# Substitutions in a minibinder against an Ecp2 domain protein

How can a binder cover aromatic rings without stranding the polar groups beside them? That is the problem posed by this Ecp2 effector protein domain-containing protein from Xylariales, whose strands and loops mix rings with charged and amide side chains. All structures and binding outcomes here are computed, not measured.

Target, possibly one domain of the protein: MQPTTLFFAAFTALVAGTTNAAAIQQPRDGARIAQFRVWSASGCSELNQGYFKVEESDVGACNNLTAYVPSPGAKSAMLEQLNYPAAEGCSLDIFTDETCSDGRRALSSLRACEDAPVEEGGDSWGSWQVLCNKPGDV

Starting binder, 69 residues in four helices: PEIRSLDEVRAALREDPRRFRDAMADFLHRRYGISRAFVKNQVKQYADGDEAELAEFRAIIERQVARRA

The two are predicted to dock like this:
């Protein structure tokens, strides 16, 4: 049996056992705001590299994408879910640099594919940030 | 310290699921050169996934493994 098969059989059993794995894996960091997905090819179709869950604990911080997406990087991204009421007053952006400074693009439309700009030397999406404007608290 | 058998996998799962994540990341990195950060993040993102999402997680990792095998 291949070693990767052993790891996935064990991982599937752990996650399917559900109650303890979910508690250990931190579903309690705050409400889920959104979910987006990245691909290592343009067009949000080929080379799926998985999704990122956006939680209230992520608000305000710049989050690196480059560190978490294998070569050749995140070439396209798509907003897949918005979860209300947690998403109320929130905006999710992606950036071409790793510090939320350059190439800003809003992920505001469900299932709209956002290709990284290729004319800028083969850029990838490099970071993301969620900011929320909540009345009287923030 | 490498996981080499099903019994070792079962032992790691019983002892500490977070240790399993780290062991999986370390093994995949040492054997195939896959980023530890990528693997750990994928486990985090997919930890509460349904059957279809877990199958997707497996396919994503196996694609990375196949590029190195």
């Amino acid at each position: 049996m291949q070693p990767t098969t052993l790891f996935f059989a064990a991982f599937t059993a752990l996650v399917a056992g559900t109650t303890n794995a979910a508690a250990i894996q931190q579903p309690r960091d705050g409400a889920r705001i959104a979910q987006f997905r990245v691909w290592s090819a343009s067009g949000c179709s080929e080379l799926n590299q998985g999704y990122f869950k956006v939680e209230e604990s992520d608000v305000g911080a710049c989050n690196n994408l480059t560190a978490y997406v294998p070569s050749p990087g995140a070439k396209s991204a798509m907003l897949e879910q918005l979860n209300y009421p947690a998403a109320e007053g929130c905006s999710l952006d992606i950036f071409t640099d790793e510090t939320c400074s350059d190439g800003r693009r809003a992920l505001s439309s469900l299932r709209a594919c956002e290709d990284a700009p290729v004319e800028e030397g083969g850029d990838s999406w490099g970071s993301w940030q969620v900011l929320c404007n909540k009345p009287g608290d923030v | 310290p490498e996981i080499r058998s099903l019994d070792e996998v079962r032992a790691a799962l019983r002892e500490d699921p977070r240790r399993f994540r780290d062991a999986m990341a370390d093994f995949l990195h040492r054997r195939y050169g896959i980023s530890r950060a990528f693997v750990k993040n994928q486990v985090k993102q997919y930890a509460d996934g349904d059957e279809a999402e877990l199958a997707e997680f497996r396919a994503i990792i196996e694609r990375q493994v196949a590029r190195r095998a």

Every substitution is in the binder. Each design is built from and compared with the current lead, initially the starting sequence.

## E56->H

Q: What does E56->H do in helix 4?

A: It brings a large predicted loss. E56 forms a salt bridge with target R37 and a hydrogen bond with target N48, whereas the variant cannot be placed reliably. Mostly neutral histidine is probably a poor partner for arginine.

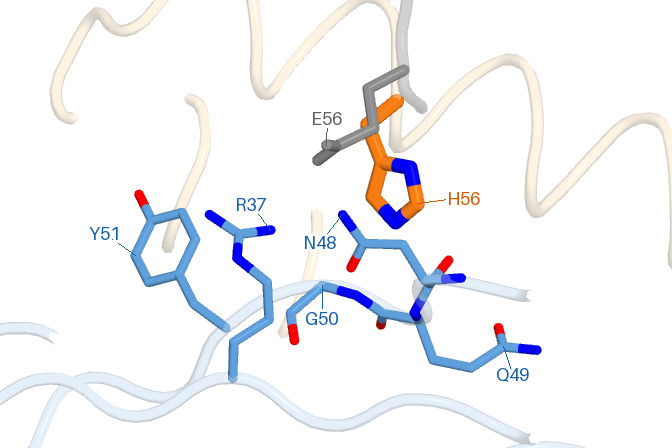
E56->H near target R37 and N48, with the old side chain gray, the new orange and target residues blue. Dashes in these pictures mark polar contacts in a single prediction; the description keeps to bonds found in a majority of the models.

## E56->Y

Q: How does E56->Y fare at the same position?

A: The modelled interface deteriorates sharply, leaving no dependable pose. Tyrosine can hydrogen-bond, but it is bulky and uncharged, which again suggests that target R37 favors a negative partner.

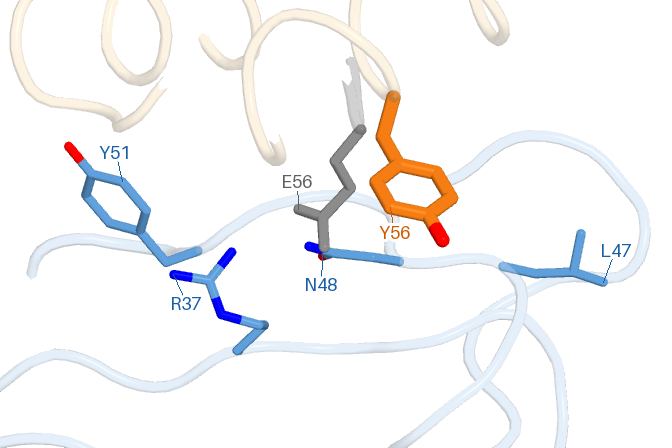
E56->Y near target R37, N48 and Y51.

## S5->M, F20->M, R58->Y, I60->A

Q: What follows from combining S5->M, F20->M, R58->Y and I60->A?

A: A large predicted loss follows, and the pose becomes uncertain. In the current lead, F20 lies against target F7 and F11, R58 against target F8, and I60 against target N48 and Q49. Smaller side chains at 20 and 60 may weaken packing, but no substitution is isolated.

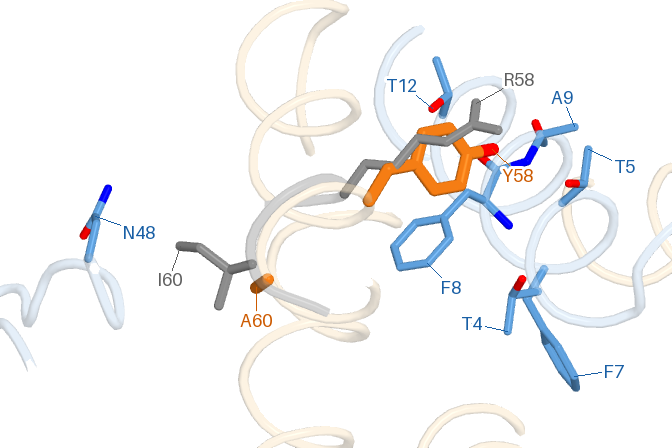
R58->Y and I60->A overlaid on the earlier pose, near target F8 and N48.

## Y46->P

Q: What is the effect of Y46->P in helix 3?

A: The predicted loss is large, with no trustworthy pose. Y46 rests against target G50 and Y51. Proline removes that broad ring and, lacking a backbone NH, may also distort the helix.

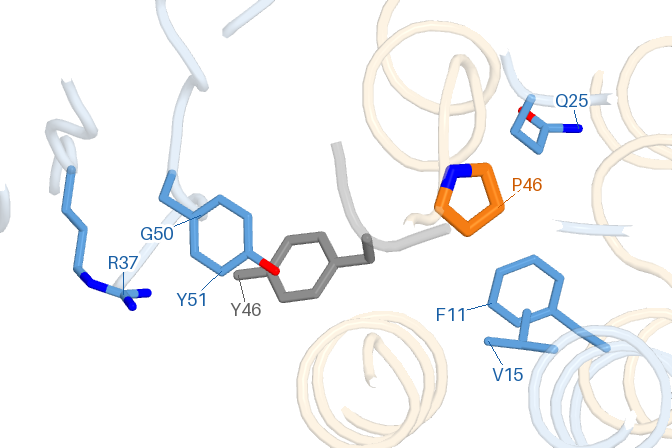
Y46->P overlaid on the earlier pose, near target G50 and Y51.

## K40->L, Q42->L, E51->D, Q64->E

Q: How do K40->L, Q42->L, E51->D and Q64->E act together?

A: The modelled interface improves, and this design becomes the current lead. E64 keeps the contact with target P70 and adds a hydrogen bond to target Q49, while L42 gives up a bond to that residue's backbone. L40 has no lasting contact, and D51 only grazes target T18.

Elsewhere, binder Y46 gains hydrogen bonds to target R37 and the Y51 backbone, and binder E53 gains one to target Y51. Some packing against target T4, F8 and F11 disappears. Better polar pairing may explain the gain, though no single substitution can be credited.

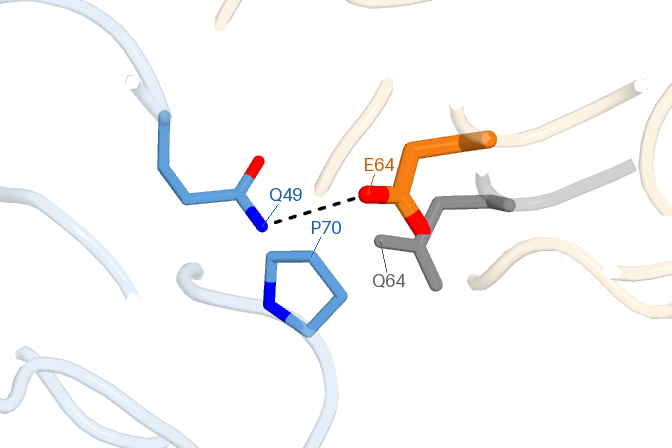
Q64->E beside target Q49 and P70.

## I3->L

Q: What happens with I3->L in the binder's opening loop?

A: The prediction is essentially unchanged, so the current lead stays. I3 only brushes target L6, while L3 reaches target F7. The pose shifts and binder E64 leaves target P70, possibly offsetting the new contact.

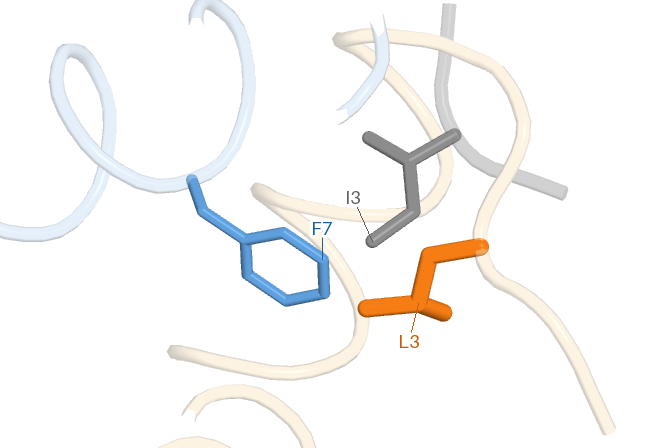
I3->L near target F7, with the old binder overlaid on the new pose.

## R21->S, R31->K, Y46->Q, E56->A

Q: What comes of R21->S, R31->K, Y46->Q and E56->A?

A: The modelled interface deteriorates severely, with no reliable placement. Both arginines have only marginal contacts, but Y46 and E56 each engage target R37. Losing the ring and the carboxylate is the likelier cause, though their shares cannot be separated.

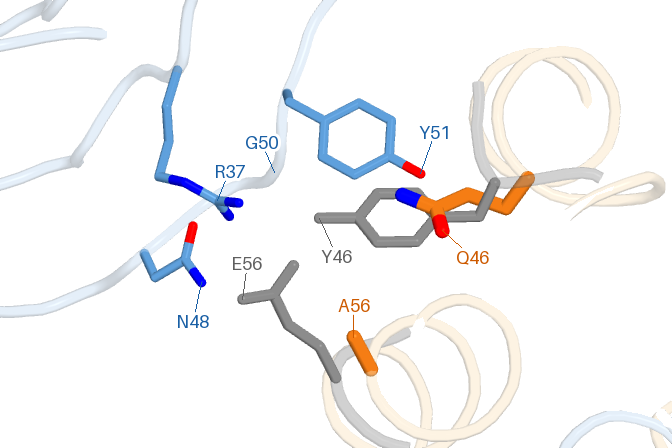
Y46->Q and E56->A overlaid on the earlier pose, near target R37, N48 and Y51.

## N41->G

Q: How does helix 3 respond to N41->G?

A: The result is a predicted loss. N41 lies against target Y68, which glycine scarcely reaches. As the pose shifts, binder A37 also leaves Y68, although binder F38 picks up target Q49. Glycine probably covers the ring poorly and may loosen the helix.

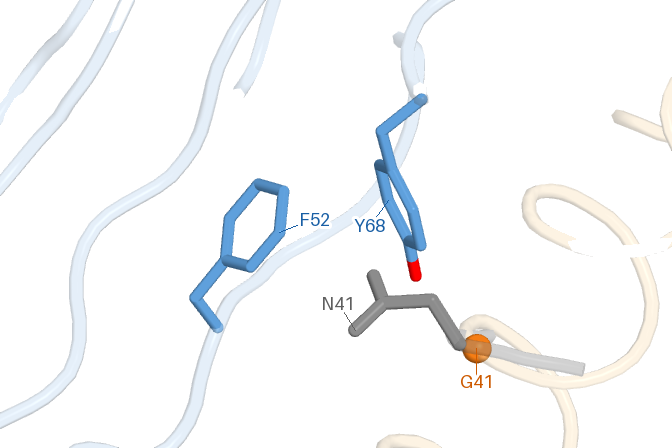
N41->G near target F52 and Y68.

## L6->Y, A37->W, Q45->M, E64->L

Q: What do L6->Y, A37->W, Q45->M and E64->L do?

A: They produce a large predicted loss and an unresolved pose. Q45 hydrogen-bonds to the target K53 backbone and E64 to target Q49, bonds that nonpolar side chains cannot replace. Tryptophan might also crowd target Y68, where A37 fits. Any of these could contribute.

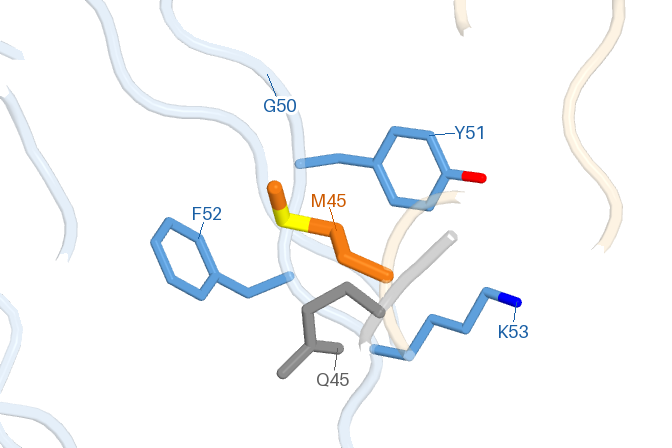
Q45->M near target Y51, F52 and K53.

## D7->A

Q: What is the effect of D7->A in helix 1?

A: There is no appreciable predicted change, and the substitution is not kept. Neither side chain holds a contact with the target, so this charge appears dispensable.

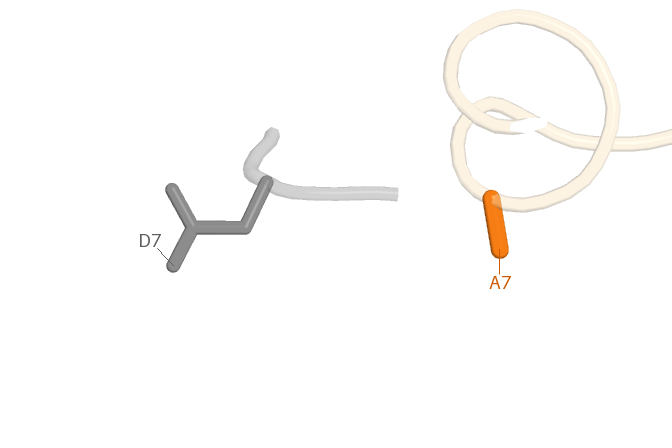
D7->A with the old binder overlaid on the new pose and no target residue close enough to draw.

## E2->L, R14->Y, Y46->K, I61->R

Q: How does a design with E2->L, R14->Y, Y46->K and I61->R fare?

A: Its modelled interface deteriorates greatly, and no dependable pose emerges. E2 and R14 merely skim the target. Lysine replaces the Y46 ring with a positive charge near target R37, and arginine puts another where I61 meets target F11. Both are plausible but unseparated causes.

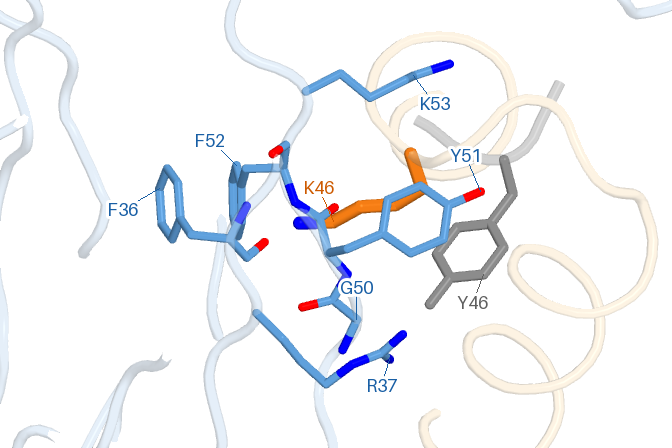
Y46->K overlaid on the earlier pose, near target R37, G50 and Y51.

## I61->L

Q: What does I61->L do in helix 4?

A: The prediction stays about level, so the current lead stands. L61 loses isoleucine's contact with target F11 and binder E64 leaves target P70, while binder R21 gains a hydrogen bond to the target I24 backbone. The F11 contact seems inessential.

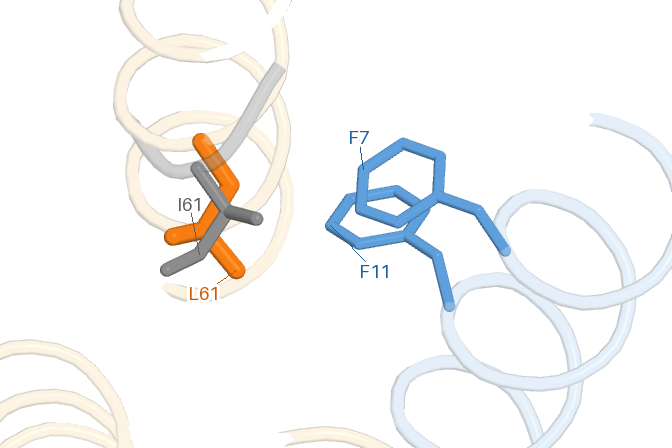
I61->L near target F7 and F11.

## M24->F

Q: What follows from M24->F in helix 2?

A: There is neither a predicted gain nor a loss, and it is not kept. M24 meets target F7 and L14, whereas F24 meets F7 and F11 in a shifted pose. Trading one hydrophobic contact for another apparently achieves little.

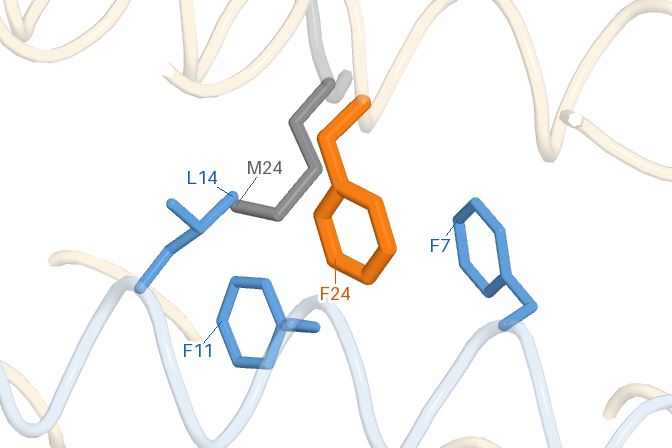
M24->F near target F7, F11 and L14.

## M24->I

Q: And what follows from M24->I?

A: It gives a predicted gain and becomes the current lead. Yet I24 keeps neither of methionine's contacts, with target F7 and L14. The pose shifts, binder V9 and F20 leave target A10, and binder D48 loses its salt bridge with target K53. These contacts do not explain the gain, but they suggest that the target's hydrophobic N-terminal stretch need not be held.

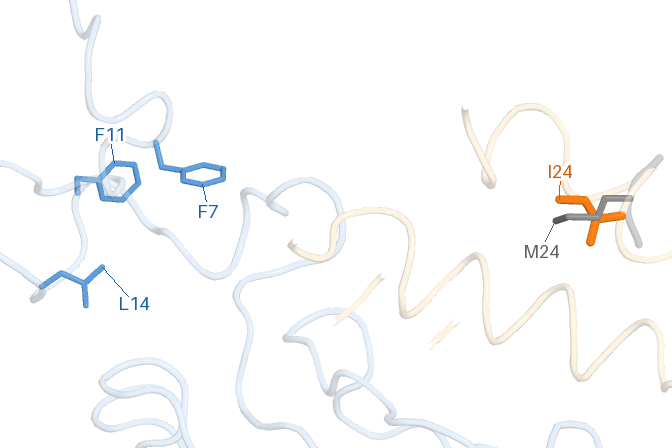
M24->I near target F7, F11 and L14.

## F38->L, Y46->F, E53->V, E64->Y

Q: What comes of F38->L, Y46->F, E53->V and E64->Y?

A: A large predicted loss results, without a credible pose. F38 covers target Y68 and P70, and leucine offers less surface. Phenylalanine lacks the Y46 hydroxyl available to target R37 and the Y51 backbone, and valine cannot reproduce the E53 hydrogen bond to target Y51. The hydroxyl may matter, but it is not tested alone.

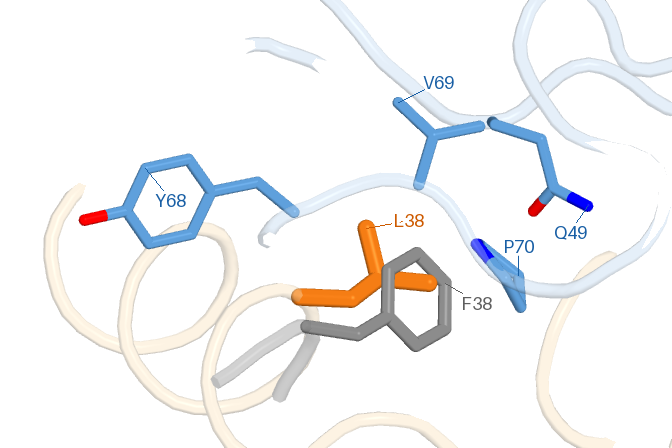
F38->L overlaid on the earlier pose, near target Y68 and P70.

## I3->L, L6->V, Q45->N, R63->E

Q: How do I3->L, L6->V, Q45->N and R63->E combine?

A: The modelled interface deteriorates. Positions 3 and 6 stay off the target, and N45 preserves packing against target Y51 and F52 and hydrogen bonding to the strand backbone. E63, however, loses arginine's contact with target L47. That makes R63->E a suspect, though it is not isolated.

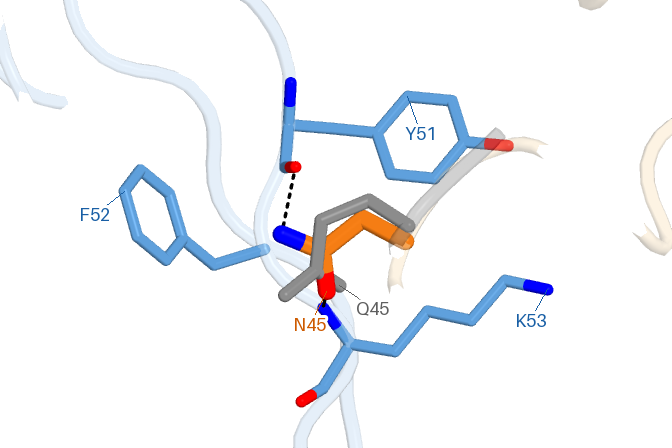
Q45->N beside target Y51, F52 and K53.

## Y46->V

Q: What happens with Y46->V alone?

A: The predicted loss is large. Valine retains none of tyrosine's packing against target G50 and Y51, nor its hydrogen bonds to target R37 and the Y51 backbone. Binder N41 and Q45 also rearrange their contacts. A short hydrophobic side chain seems unable to supply the reach and polarity needed here.

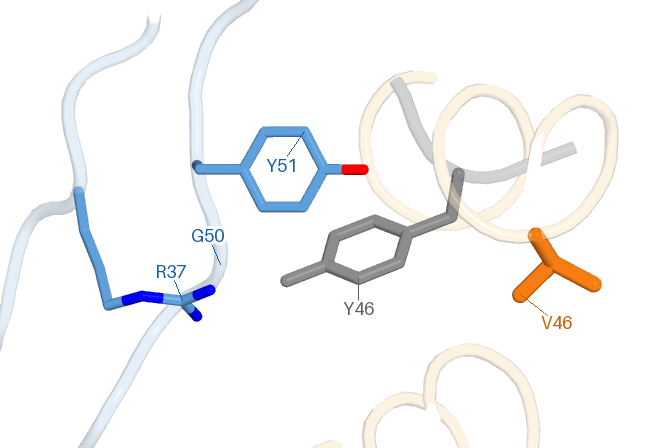
Y46->V near target R37, G50 and Y51.

## E56->D

Q: What does E56->D do?

A: The modelled interface holds roughly steady, and the current lead remains. D56 keeps the salt bridge to target R37 and the hydrogen bond to target N48, although binder E53 and R67 lose their hydrogen bonds. Alongside the histidine and tyrosine results, this suggests that the carboxylate matters more than its exact reach.

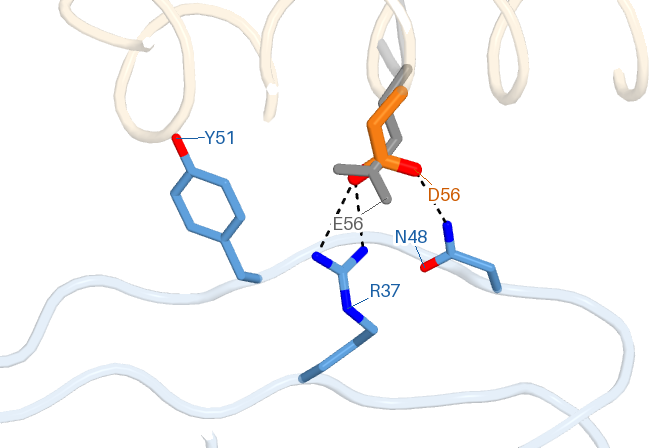
E56->D beside target R37, N48 and Y51.

## Q45->E, E56->Y, I60->V, E64->K

Q: How does the combination Q45->E, E56->Y, I60->V and E64->K fare?

A: The modelled interface deteriorates drastically, leaving the pose uncertain. Glutamate lacks the Q45 amide that can donate to the target K53 backbone, and tyrosine removes the salt bridge to target R37. I60 and E64 have only light contacts. E56->Y alone caused a large predicted loss earlier, so it may suffice here.

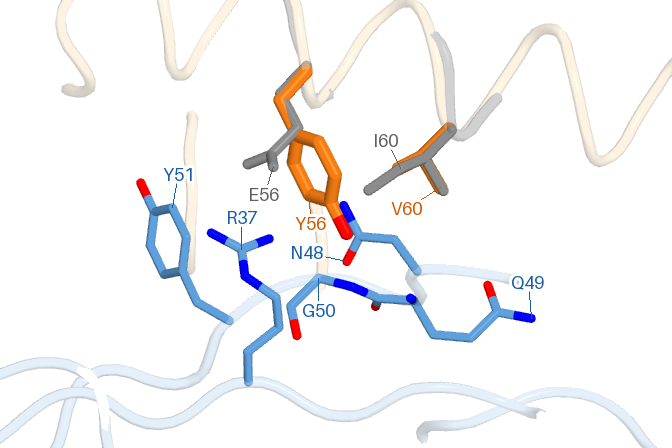
E56->Y and I60->V overlaid on the earlier pose, near target R37, N48 and Q49.

## The final design

The best design carries M24->I, K40->L, Q42->L, E51->D and Q64->E. It shows a large predicted gain over the start, with a confidently modelled interface.

Final sequence: PEIRSLDEVRAALREDPRRFRDAIADFLHRRYGISRAFVLNLVKQYADGDDAELAEFRAIIEREVARRA

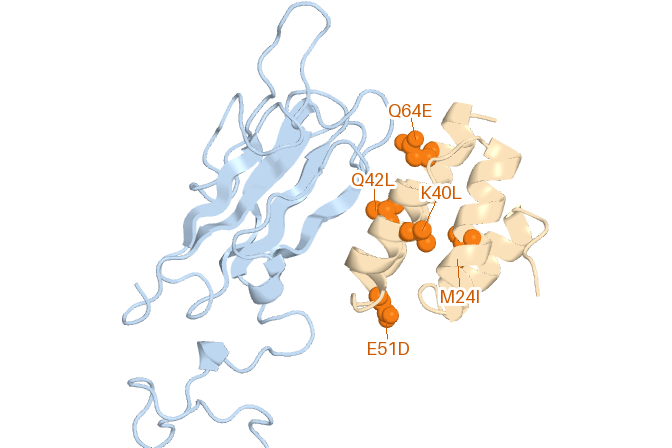
The final complex, with the target pale blue, the binder pale orange and side chains that differ from the start as orange spheres.

## What this target wants

The predictions favor an interface carried by binder helices 3 and 4. The clearest preferences are tyrosine at 46, covering target G50 and Y51 while hydrogen-bonding to target R37, and glutamate or aspartate at 56, pairing with target R37 and N48. Binder N41, together with A37 and F38, covers target Y68.

With less direct evidence, they favor an amide at 45 against the target's Y51 to K53 strand, E53 beside target Y51, R63 against target L47, and R67 at the target S71 backbone. Isoleucine is preferred at 24, for reasons the contacts do not reveal.

They disfavor removing the tyrosine at 46, the negative charge at 56 or the side chain at 41. Reworking hydrophobic contacts with target F7 and F11 brings no predicted benefit in itself.